Interviewer: The target is an SH3 domain-containing protein from a candidate division Zixibacteria bacterium.

Target sequence: MKKAKVAKSYKSAYPDPLILRSGQKLRTEEKESEWPGWTWCVDDDGRAGWVPSSYLQITENTARAITDYNANELTVDIGDELQLLEEESGWYWCENSNGERGWVPAECISDID

Starting design, an antibody Fv with VH and VL each numbered sequentially: VH: QVQLLESGAVLARPGTSVKISCKASGFTSILDNDHWVKQRPGQGLEWIGGNNPFFGKIMYDPKFQGRVTITADTSTSTVFMELSSLRSEDTAVYYCARSVGLPSAYWGQGTLVTVSS VL: DIQMTQSPSSLSASVGDRVTITCKASQDIDDLVSWYQQKPEKAPKSLIYYADDLADGVPSRFSGSGSGTDYTLTISSLQPEDFATYYCLQNYNDQYTFGGGTKVEIK

Predicted starting complex, target first:
Amino acid sequence: MKKAKVAKSYKSAYPDPLILRSGQKLRTEEKESEWPGWTWCVDDDGRAGWVPSSYLQITENTARAITDYNANELTVDIGDELQLLEEESGWYWCENSNGERGWVPAECISDID
Amino acid sequence: QVQLLESGAVLARPGTSVKISCKASGFTSILDNDHWVKQRPGQGLEWIGGNNPFFGKIMYDPKFQGRVTITADTSTSTVFMELSSLRSEDTAVYYCARSVGLPSAYWGQGTLVTVSS
Amino acid sequence: DIQMTQSPSSLSASVGDRVTITCKASQDIDDLVSWYQQKPEKAPKSLIYYADDLADGVPSRFSGSGSGTDYTLTISSLQPEDFATYYCLQNYNDQYTFGGGTKVEIK
């Protein structure tokens, strides 16, 4: 596992994150983003969030999750220490010192072991 | 290509512990769900517990809570299940599995644990 | 916890028969159910995922259906190689539950 420090603060944009089960069906929608490789998805309850396109089997305006997924983002401050668990399309899935997990933009991360 | 290899059969005494390993090879992501499943001779499948890396939490069926510990070593792509305080009803085949519920679910070959009375 | 009640526990049928196996969940599980085939001394093999999607390499005589709490596995024309035990599984939450299994014997 790689460790890193936060070099730029980030505040979570989605306090009520999209949670997916593998096999779950979703609607996809066009939504402008700075981040290629992510698809905007909406579940049957209207909850929405960004999902890595590689985690989806996409057909036209629908998708099926091919893994469980949590769209949660971590709010981080400069100097925070993170464990990097996975990298996907410009973001890291991280764990902080409190054991909380969430996505953090790679641009906020430095000193990667 | 993709494979789950479990450790070998175990003969154990009541009251002792057993630790079974499950080594994964050929997988491209470490974020796959891991599961352990018990099957007593002539009986059905019972889910023991699993690790979901997106939730940072290992979950256990209440029947096994307190006696089972699931751990992982991501550097070797190996998942472990330790079952303590063994009793005769723990005699079973134990499967590790990945991505259960998906079209590409993978299962280990099963590990026979025999608890001699 | 979500309970999966599978029936029947066993059945005998002839080659060519249509076989139906059911699972009832204790709550709505939003089609998050899969079906497995297990032959003696073998690991389970995936048949159906997400209630009605056929797993790769599974013959088209197998199908899944249902919604809400009630789900069905159907074998449209039973073949000799279909002698096995069948299980449903719910993956709606983090605490997965298998049905009790259905042993299918060929007459």
């Amino acid at each position: 596992m790689k460790k890193a420090k936060v070099a730029k603060s980030y505040k979570s944009a989605y306090p009520d994150p999209l949670i997916l089960r593998s096999g779950q069906k979703l609607r996809t929608e066009e939504k402008e983003s700075e981040w290629p490789g992510w698809t905007w998805c909406v579940d049957d309850d209207g909850r929405a969030g960004w999902v890595p396109s590689s985690y989806l089997q996409i057909t036209e305006n629908t998708a099926r999750a091919i893994t469980d997924y949590n769209a949660n983002e971590l709010t981080v401050d400069i100097g925070d220490e993170l464990q990097l668990l996975e990298e996907e399309s410009g973001w890291y899935w991280c764990e902080n010192s409190n054991g909380e997990r969430g996505w953090v933009p790679a641009e906020c991360i430095s000193d990667i072991d | 290509q993709v494979q789950l290899l479990e450790s070998g059969a175990v003969l154990a005494r009541p009251g002792t512990s057993v630790k079974i390993s499950c080594k994964a090879s050929g997988f491209t992501s470490i974020l796959d769900n891991d599961h352990w499943v018990k099957q007593r001779p002539g009986q059905g499948l019972e889910w023991i517990g699993g690790n979901n890396p997106f939730f940072g939490k290992i979950m256990y069926d209440p029947k096994f809570q307190g006696r089972v510990t699931i751990t992982a070593d991501t550097s070797t792509s190996t998942v472990f299940m330790e079952l303590s305080s063994l009793r005769s009803e723990d005699t079973a085949v134990y499967y590790c599995a990945r991505s259960v519920g998906l079209p590409s679910a993978y299962w280990g070959q099963g590990t026979l644990v025999t608890v001699s009375s | 916890d979500i309970q999966m009640t599978q029936s029947p526990s066993s059945l005998s049928a002839s080659v060519g028969d249509r076989v139906t196996i059911t699972c009832k969940a204790s709550q709505d599980i939003d089609d998050l159910v899969s079906w497995y085939q297990q032959k003696p001394e073998k690991a389970p093999k995936s048949l159906i995922y997400y209630a009605d999607d056929l797993a790769d390499g599974v013959p088209s005589r197998f199908s899944g259906s249902g919604s809400g709490t009630d789900y069905t596995l159907t074998i449209s024309s039973l073949q000799p190689e279909d002698f096995a035990t069948y299980y449903c599984l719910q993956n709606y939450n983090d605490q997965y539950t298998f049905g009790g299994g259905t042993k299918v014997e060929i007459k």

The structures and binding effects discussed here are all computed; they are plausible, but none has been measured.

Interviewer: Start with VL Leu32→Met, in CDR-L1. Is this affinity-enhancing, affinity-reducing or neutral toward the target?

Designer: Neutral, by prediction, so the reference stays as it was. Leu32 packs against the target's Arg21, whereas Met32 is modelled against target Gly23 and Gln24. Both side chains are nonpolar and similar in size, which probably explains why one contact can stand in for the other.

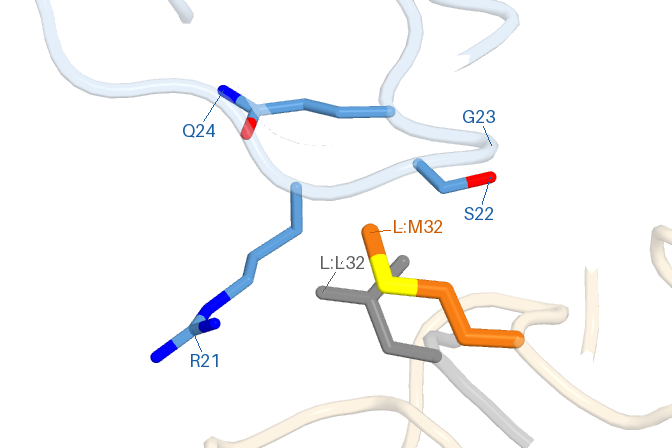
VL Leu32→Met near target Arg21, Ser22, Gly23 and Gln24, with the old side chain gray, the new one orange and the target's residues blue. Throughout, dashed lines are the polar contacts of just the one model drawn; some don't hold up in repeat predictions, and the text doesn't count them.

Interviewer: Now VH Leu31→Ile/VL Leu32→Tyr, one replacement in CDR-H1 and one in CDR-L1. Does the pair push affinity up or down?

Designer: Down, according to the prediction, and the reference is kept. In the reference, VH Leu31 packs on target Glu86 and VL Leu32 on target Arg21. Neither new side chain is placed reliably in the model, so the contacts can't explain the drop or say which replacement causes it.

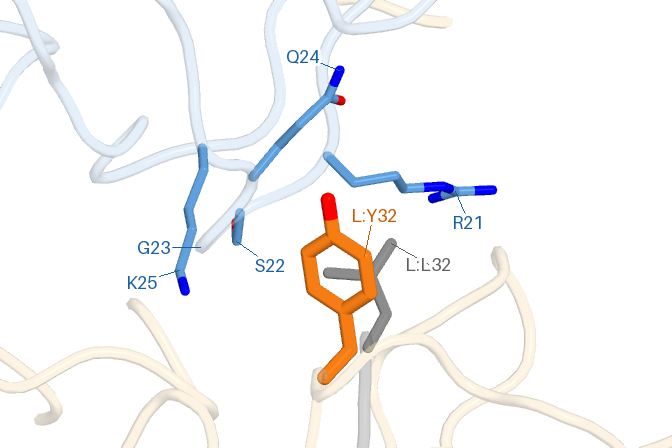
VL Leu32→Tyr beside target Arg21, Ser22, Gly23, Gln24 and Lys25.

Interviewer: Next, VH Phe54→Ile/VL Leu32→Ile, in CDR-H2 and CDR-L1. Is binding preserved, improved or reduced?

Designer: Much reduced, in the prediction, and the reference stands. Phe54 lies against target Tyr55, Asp68, Tyr69, Asn70 and Trp93, and its backbone hydrogen-bonds to Asn70. The model can't place either isoleucine with confidence. Ile54 has no aromatic ring to set against Tyr55, Tyr69 and Trp93, a likely handicap, but the VL change may contribute too.

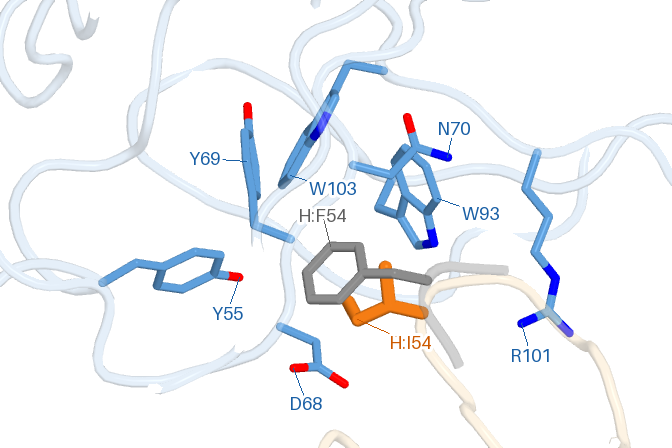
VH Phe54→Ile among target Tyr55, Asp68, Tyr69, Asn70, Trp93, Arg101 and Trp103.

Interviewer: What is the binding consequence of VH Leu102→Val/VL Tyr96→Phe, in CDR-H3 and CDR-L3?

Designer: Essentially unaltered binding is predicted, and the reference doesn't change. Leu102 packs on target Ser22; the shorter Val102 only grazes Ser22 and Ile66. Tyr96 has slight contact with target Asp68, and Phe96 has none that lasts. So little is at stake at Tyr96 that its loss may simply not matter, though the pair can't show how each replacement acts alone.

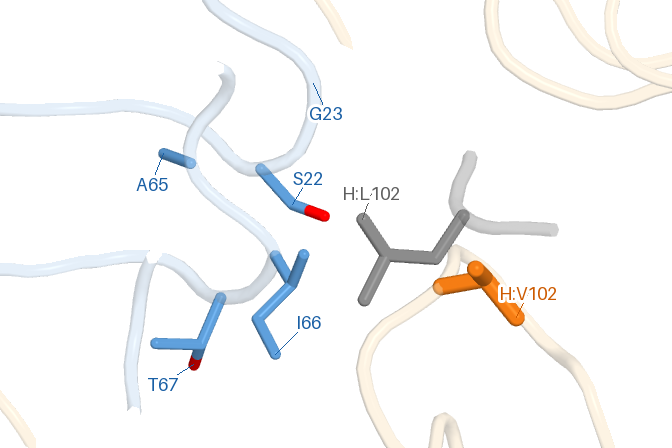
VH Leu102→Val near target Ser22, Gly23, Ala65, Ile66 and Thr67.

Interviewer: Take VH Phe54→Trp alone, in CDR-H2. Is that design a stronger or weaker partner for the target?

Designer: Stronger, the prediction says, and Trp54 is carried into the new reference. It keeps all of Phe54's packing and the backbone hydrogen bond to target Asn70. It also reaches target Trp103, and its side chain hydrogen-bonds to the backbone of Asp68. The likely advantage is a larger aromatic surface that also carries a polar group.

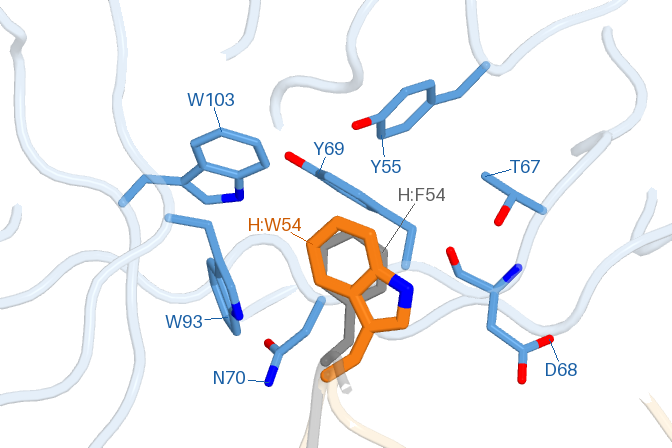
VH Phe54→Trp against target Tyr55, Thr67, Asp68, Tyr69, Asn70, Trp93 and Trp103.

Interviewer: With Trp54 in place, how would you class VH Leu31→Val/VH Gly56→Glu, in CDR-H1 and CDR-H2?

Designer: As affinity-reducing, on the predictions, so neither is kept. Yet the contacts grow. Val31 packs on target Leu85, Glu86 and Trp93, where Leu31 only brushes Trp93. Glu56 packs on Glu100 and Arg101 and hydrogen-bonds to Arg101's backbone, where Gly56 has only slight contact with Arg101. One possible cost is Glu56 sitting near Glu100, a like charge, but the contacts don't settle it.

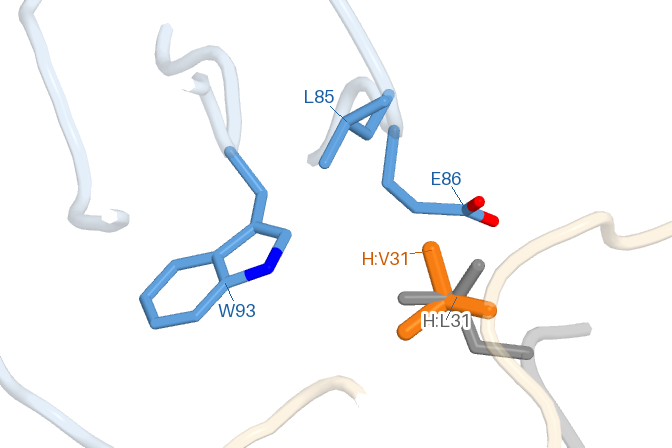
VH Leu31→Val beside target Leu85, Glu86 and Trp93.

Interviewer: And VH Ile30→Asn/VH Trp54→Tyr, in CDR-H1 and CDR-H2: affinity up or down?

Designer: Down, it is predicted, and the reference holds. Asn30 gains packing on target Met1 and Leu85 and a backbone hydrogen bond with Leu85. Tyr54 hydrogen-bonds to target Tyr55 but gives up Trp54's contact with Trp103 and its bond to Asp68's backbone. VH Asn33 also loses its hydrogen bond to Asp68. Those losses around Asp68 may outweigh the gains, though the pair leaves the blame shared.

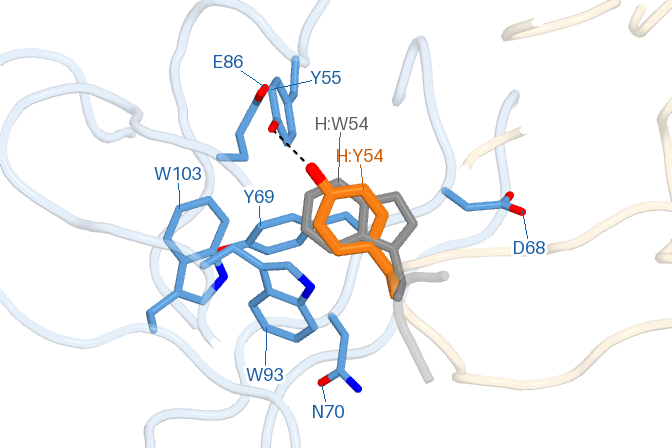
VH Trp54→Tyr near target Tyr55, Asp68, Tyr69, Asn70, Glu86, Trp93 and Trp103.

Interviewer: Does VH Asn52→Tyr/VH Phe55→Leu, both in CDR-H2, leave binding improved, reduced or preserved?

Designer: Improved, by prediction, and both replacements join the reference. The local picture is mixed: Asn52's hydrogen bond to target Asp68 gives way to a glancing touch from Tyr52, while position 55 trades packing on Ile19 and Asn70 for packing on Asp68. Elsewhere, VL Asp30 forms a salt bridge with target Lys25. That pairing of opposite charges may help, but the credit can't be divided between the two replacements.

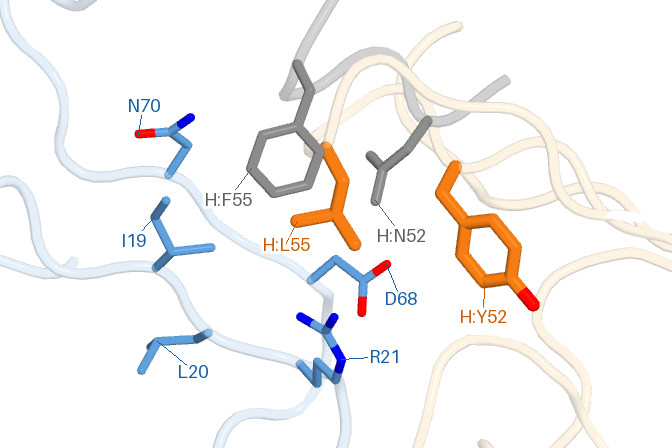
VH Asn52→Tyr/VH Phe55→Leu around target Ile19, Leu20, Arg21, Asp68 and Asn70.

Interviewer: What follows from VH Leu31→Arg/VL Asp31→Glu, in CDR-H1 and CDR-L1?

Designer: Much weaker binding, in the prediction, so the reference stays put. Leu31 packs on target Glu86 and Trp93; Arg31 turns up against Tyr55 and Thr67 instead. VL Glu31 keeps Asp31's salt bridge with Lys25 and adds one with Arg64. VH Trp54 loses its side-chain bond to Asp68's backbone, which could account for part of the fall, but the two replacements weren't separated.

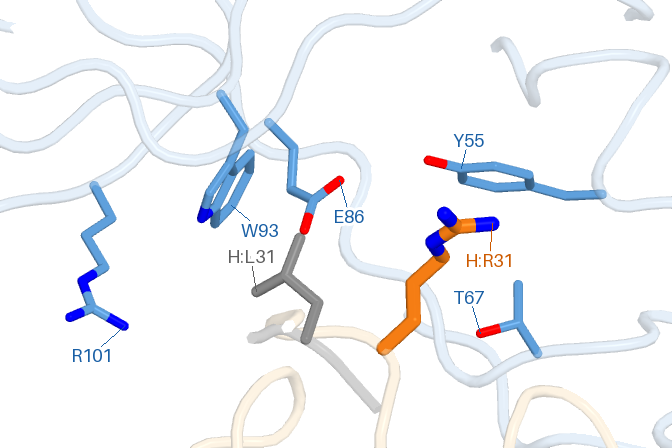
VH Leu31→Arg near target Tyr55, Thr67, Glu86, Trp93 and Arg101.

Interviewer: Would VH Trp54→Tyr/VL Leu32→Thr, in CDR-H2 and CDR-L1, make a stronger or weaker partner?

Designer: Far weaker, as predicted, and the reference remains. Tyr54 keeps Trp54's packing partners and adds hydrogen bonds, one to target Tyr55 and one from its backbone to Asn70. What goes is the side-chain bond to Asp68's backbone. Thr32 still packs on target Gly23, as Leu32 does. Losing the Asp68 bond is a plausible factor, but these contacts don't explain so large a drop.

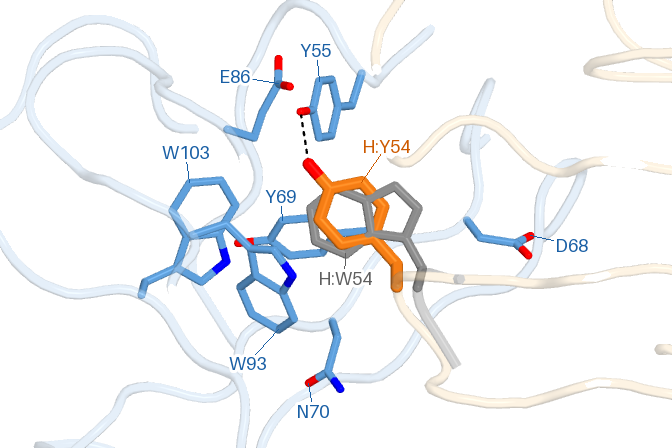
VH Trp54→Tyr, in the reference with Tyr52 and Leu55, among target Tyr55, Asp68, Tyr69, Asn70, Glu86, Trp93 and Trp103.

Interviewer: VH Trp54→Phe on its own, then. Enhancing, reducing or neutral?

Designer: Affinity-reducing, the prediction suggests, so Trp54 stays. Phe54 packs on the same target residues, Tyr55, Asp68, Tyr69, Asn70, Trp93 and Trp103, and gains a backbone hydrogen bond to Asn70. It can't make Trp54's side-chain bond to the backbone of Asp68. That missing polar group is the likeliest reason. VH Ile30 also drops its contact with target Met1.

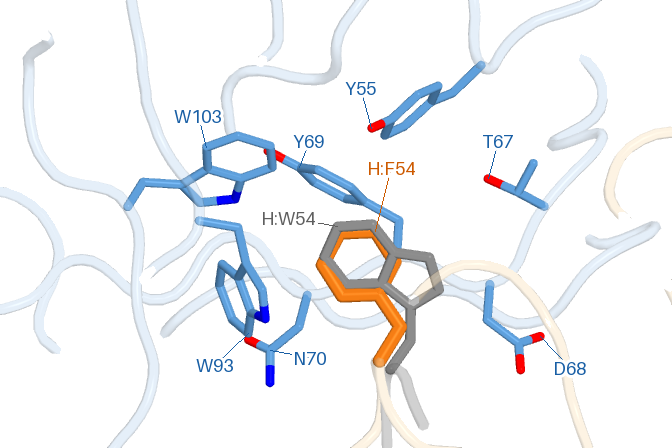
VH Trp54→Phe against target Tyr55, Thr67, Asp68, Tyr69, Asn70, Trp93 and Trp103.

Interviewer: In CDR-H3, which way does VH Leu102→Tyr push affinity?

Designer: Down, on the computed ranking, and Leu102 is retained. Leu102 packs on target Ser22, while Tyr102 makes only slight contact with Ser22 and Ile66. Two hydrogen bonds appear on the VL side, from Tyr50 to Ser22 and from Asn91's backbone to Arg21, without rescuing the design. Perhaps the bulkier, more polar tyrosine fits poorly here.

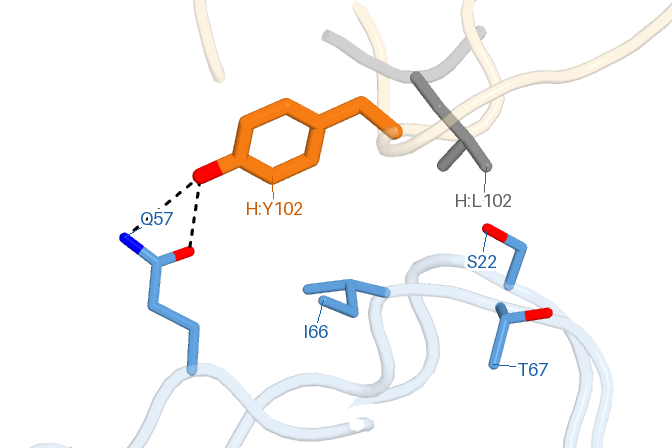
VH Leu102→Tyr beside target Ser22, Gln57, Ile66 and Thr67.

Interviewer: Is binding preserved, improved or reduced by VL Asp30→Thr/VL Asp31→Gly, both in CDR-L1?

Designer: Reduced, by prediction, so both aspartates stay. Each forms a salt bridge with target Lys25. Thr30 merely skims Arg64, and Gly31 has no lasting contact. Removing two negative charges from beside a positive one probably explains the loss, though not how much each aspartate contributes.

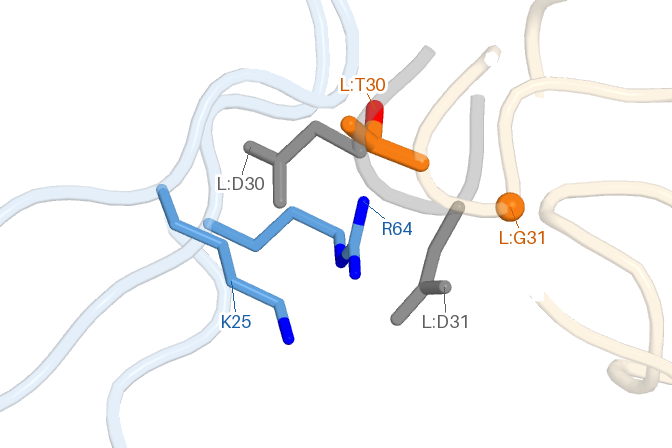
VL Asp30→Thr/VL Asp31→Gly near target Lys25 and Arg64.

Interviewer: What does VH Gly56→Glu/VH Lys57→Glu, a double replacement in CDR-H2, do to binding?

Designer: It enhances binding, the prediction indicates, and both glutamates enter the reference. Lys57 sits close to target Arg21, positive beside positive; Glu57 forms a salt bridge with it. Glu56 packs on Arg101, where Gly56 has no steady contact. Swapping repulsion for attraction at Arg21 is the likely benefit, but Glu56 may share in it. The gain comes even though VH Leu102 loses its packing on Ser22.

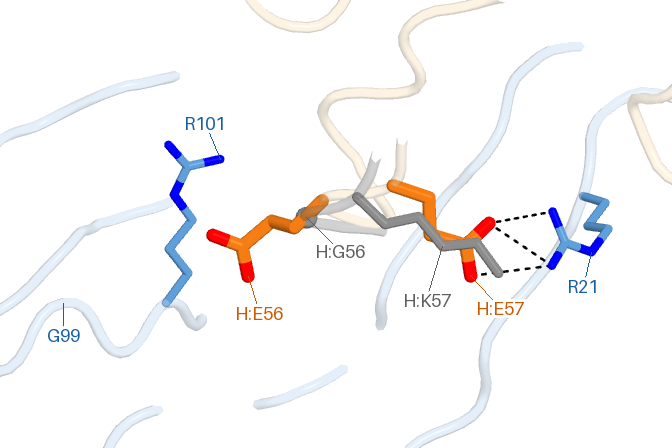
VH Gly56→Glu/VH Lys57→Glu near target Arg21, Gly99 and Arg101.

Interviewer: Does VH Asn33→Asp/VH Tyr52→Asn, in CDR-H1 and CDR-H2, give a stronger or weaker partner?

Designer: A much weaker one, by prediction, and the reference is unchanged. Asn52 regains a hydrogen bond to target Asp68 and packs on it, where Tyr52 only touches it lightly. Asn33, however, gives up its own hydrogen bond to Asp68 for an aspartate of like charge. That repulsion is the probable problem, although losing Tyr52 may add to it.

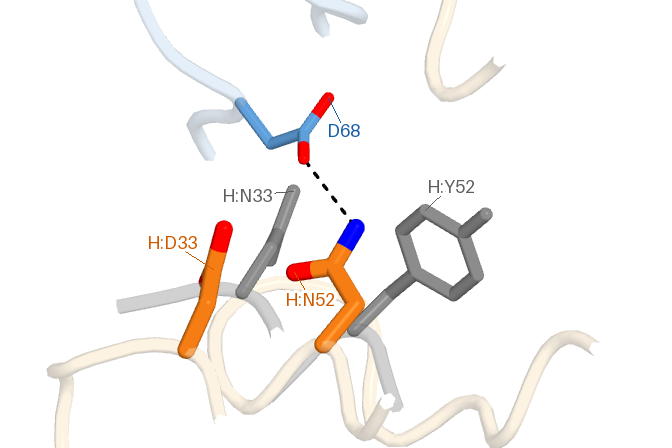
VH Asn33→Asp/VH Tyr52→Asn beside target Asp68.

Interviewer: How do you class VL Asp30→Leu/VL Asp53→Ile, in CDR-L1 and CDR-L2?

Designer: Strongly affinity-reducing, as predicted, so neither is adopted. Asp30 packs on target Lys25, forms a salt bridge with it, and hydrogen-bonds through its backbone to Arg64. Leu30 only grazes those two residues. Asp53 has just a faint contact with Gln57, and Ile53 has none. An uncharged side chain can't replace the salt bridge, which is probably the main loss.

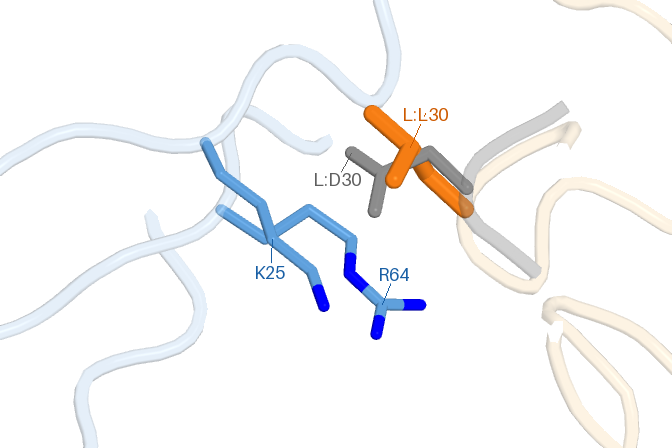
VL Asp30→Leu near target Lys25 and Arg64.

Interviewer: VL Tyr50→Trp, in CDR-L2: affinity up, down or neither?

Designer: Down, the prediction says, and Tyr50 is kept. Trp50 gathers more contacts, packing on target Gly23, Gln57, Arg64 and Ile66 where Tyr50 packs on Arg64 alone. Meanwhile VH Leu31 leaves Glu86 and Trp93 for Tyr55 and Thr67. The larger side chain may disturb the fit elsewhere, so extra local contact isn't enough.

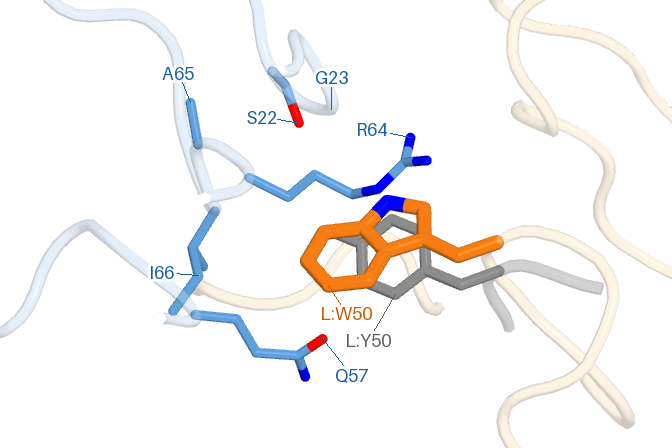
VL Tyr50→Trp around target Ser22, Gly23, Gln57, Arg64, Ala65 and Ile66.

Interviewer: And VH Ser29→Arg, in CDR-H1: is binding preserved, improved or reduced?

Designer: Preserved, in the prediction, with no gain, so Ser29 stays in the reference. Ser29 barely meets target Glu86, whereas Arg29 forms salt bridges with Glu86 and Glu88 and packs on Tyr55. The charges match well, yet the ranking hardly moves, and the contacts don't show why.

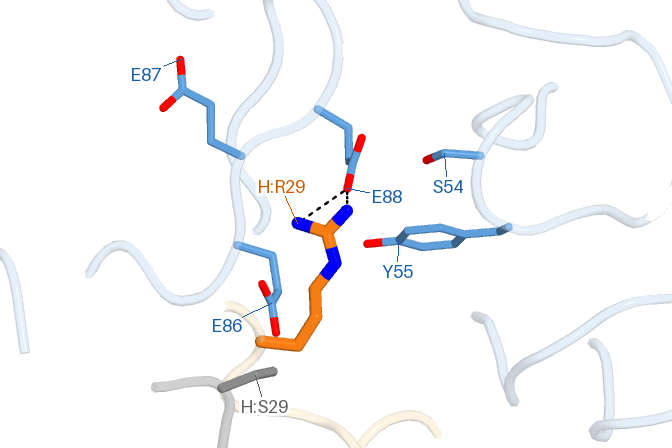
VH Ser29→Arg near target Ser54, Tyr55, Glu86, Glu87 and Glu88.

Interviewer: Which design is the overall best?

Designer: The reference as it now stands, with VH Asn52→Tyr/Phe54→Trp/Phe55→Leu/Gly56→Glu/Lys57→Glu. It is predicted to bind far better than the starting design.

Best design: VH: QVQLLESGAVLARPGTSVKISCKASGFTSILDNDHWVKQRPGQGLEWIGGNYPWLEEIMYDPKFQGRVTITADTSTSTVFMELSSLRSEDTAVYYCARSVGLPSAYWGQGTLVTVSS VL: DIQMTQSPSSLSASVGDRVTITCKASQDIDDLVSWYQQKPEKAPKSLIYYADDLADGVPSRFSGSGSGTDYTLTISSLQPEDFATYYCLQNYNDQYTFGGGTKVEIK

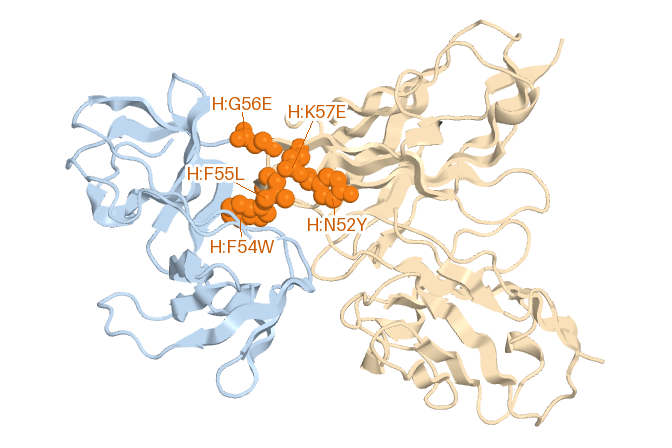
The whole complex, with the target pale blue, the binder pale orange and the side chains that differ from the start shown as orange spheres.

Interviewer: So what does this target want from a binder?

Designer: The predictions favor a large aromatic side chain with a polar group at VH 54, set among Tyr55, Asp68, Tyr69, Asn70, Trp93 and Trp103. Trp beats Phe in direct comparisons; Tyr and Ile fall only in pairs. Tyr52 with Leu55 is favored as a pair. Near Arg21 and Arg101, Glu57 with Glu56 is favored, and a positive charge at 57 is best avoided. Glu56 did not help when paired with Val31.

On the VL side, keep acids at 30 and 31 to face Lys25, and Tyr rather than Trp at 50. VH 33 suits a neutral, hydrogen-bonding Asn; an acid there would face Asp68. Leu is the safe choice at VH 31, though its replacements were only tried in pairs. At VH 102, Leu is favored over Tyr, while VL 32 tolerates Met and VH 29 tolerates Arg. Above all, don't just count contacts: several designs gain them and are still predicted to bind worse.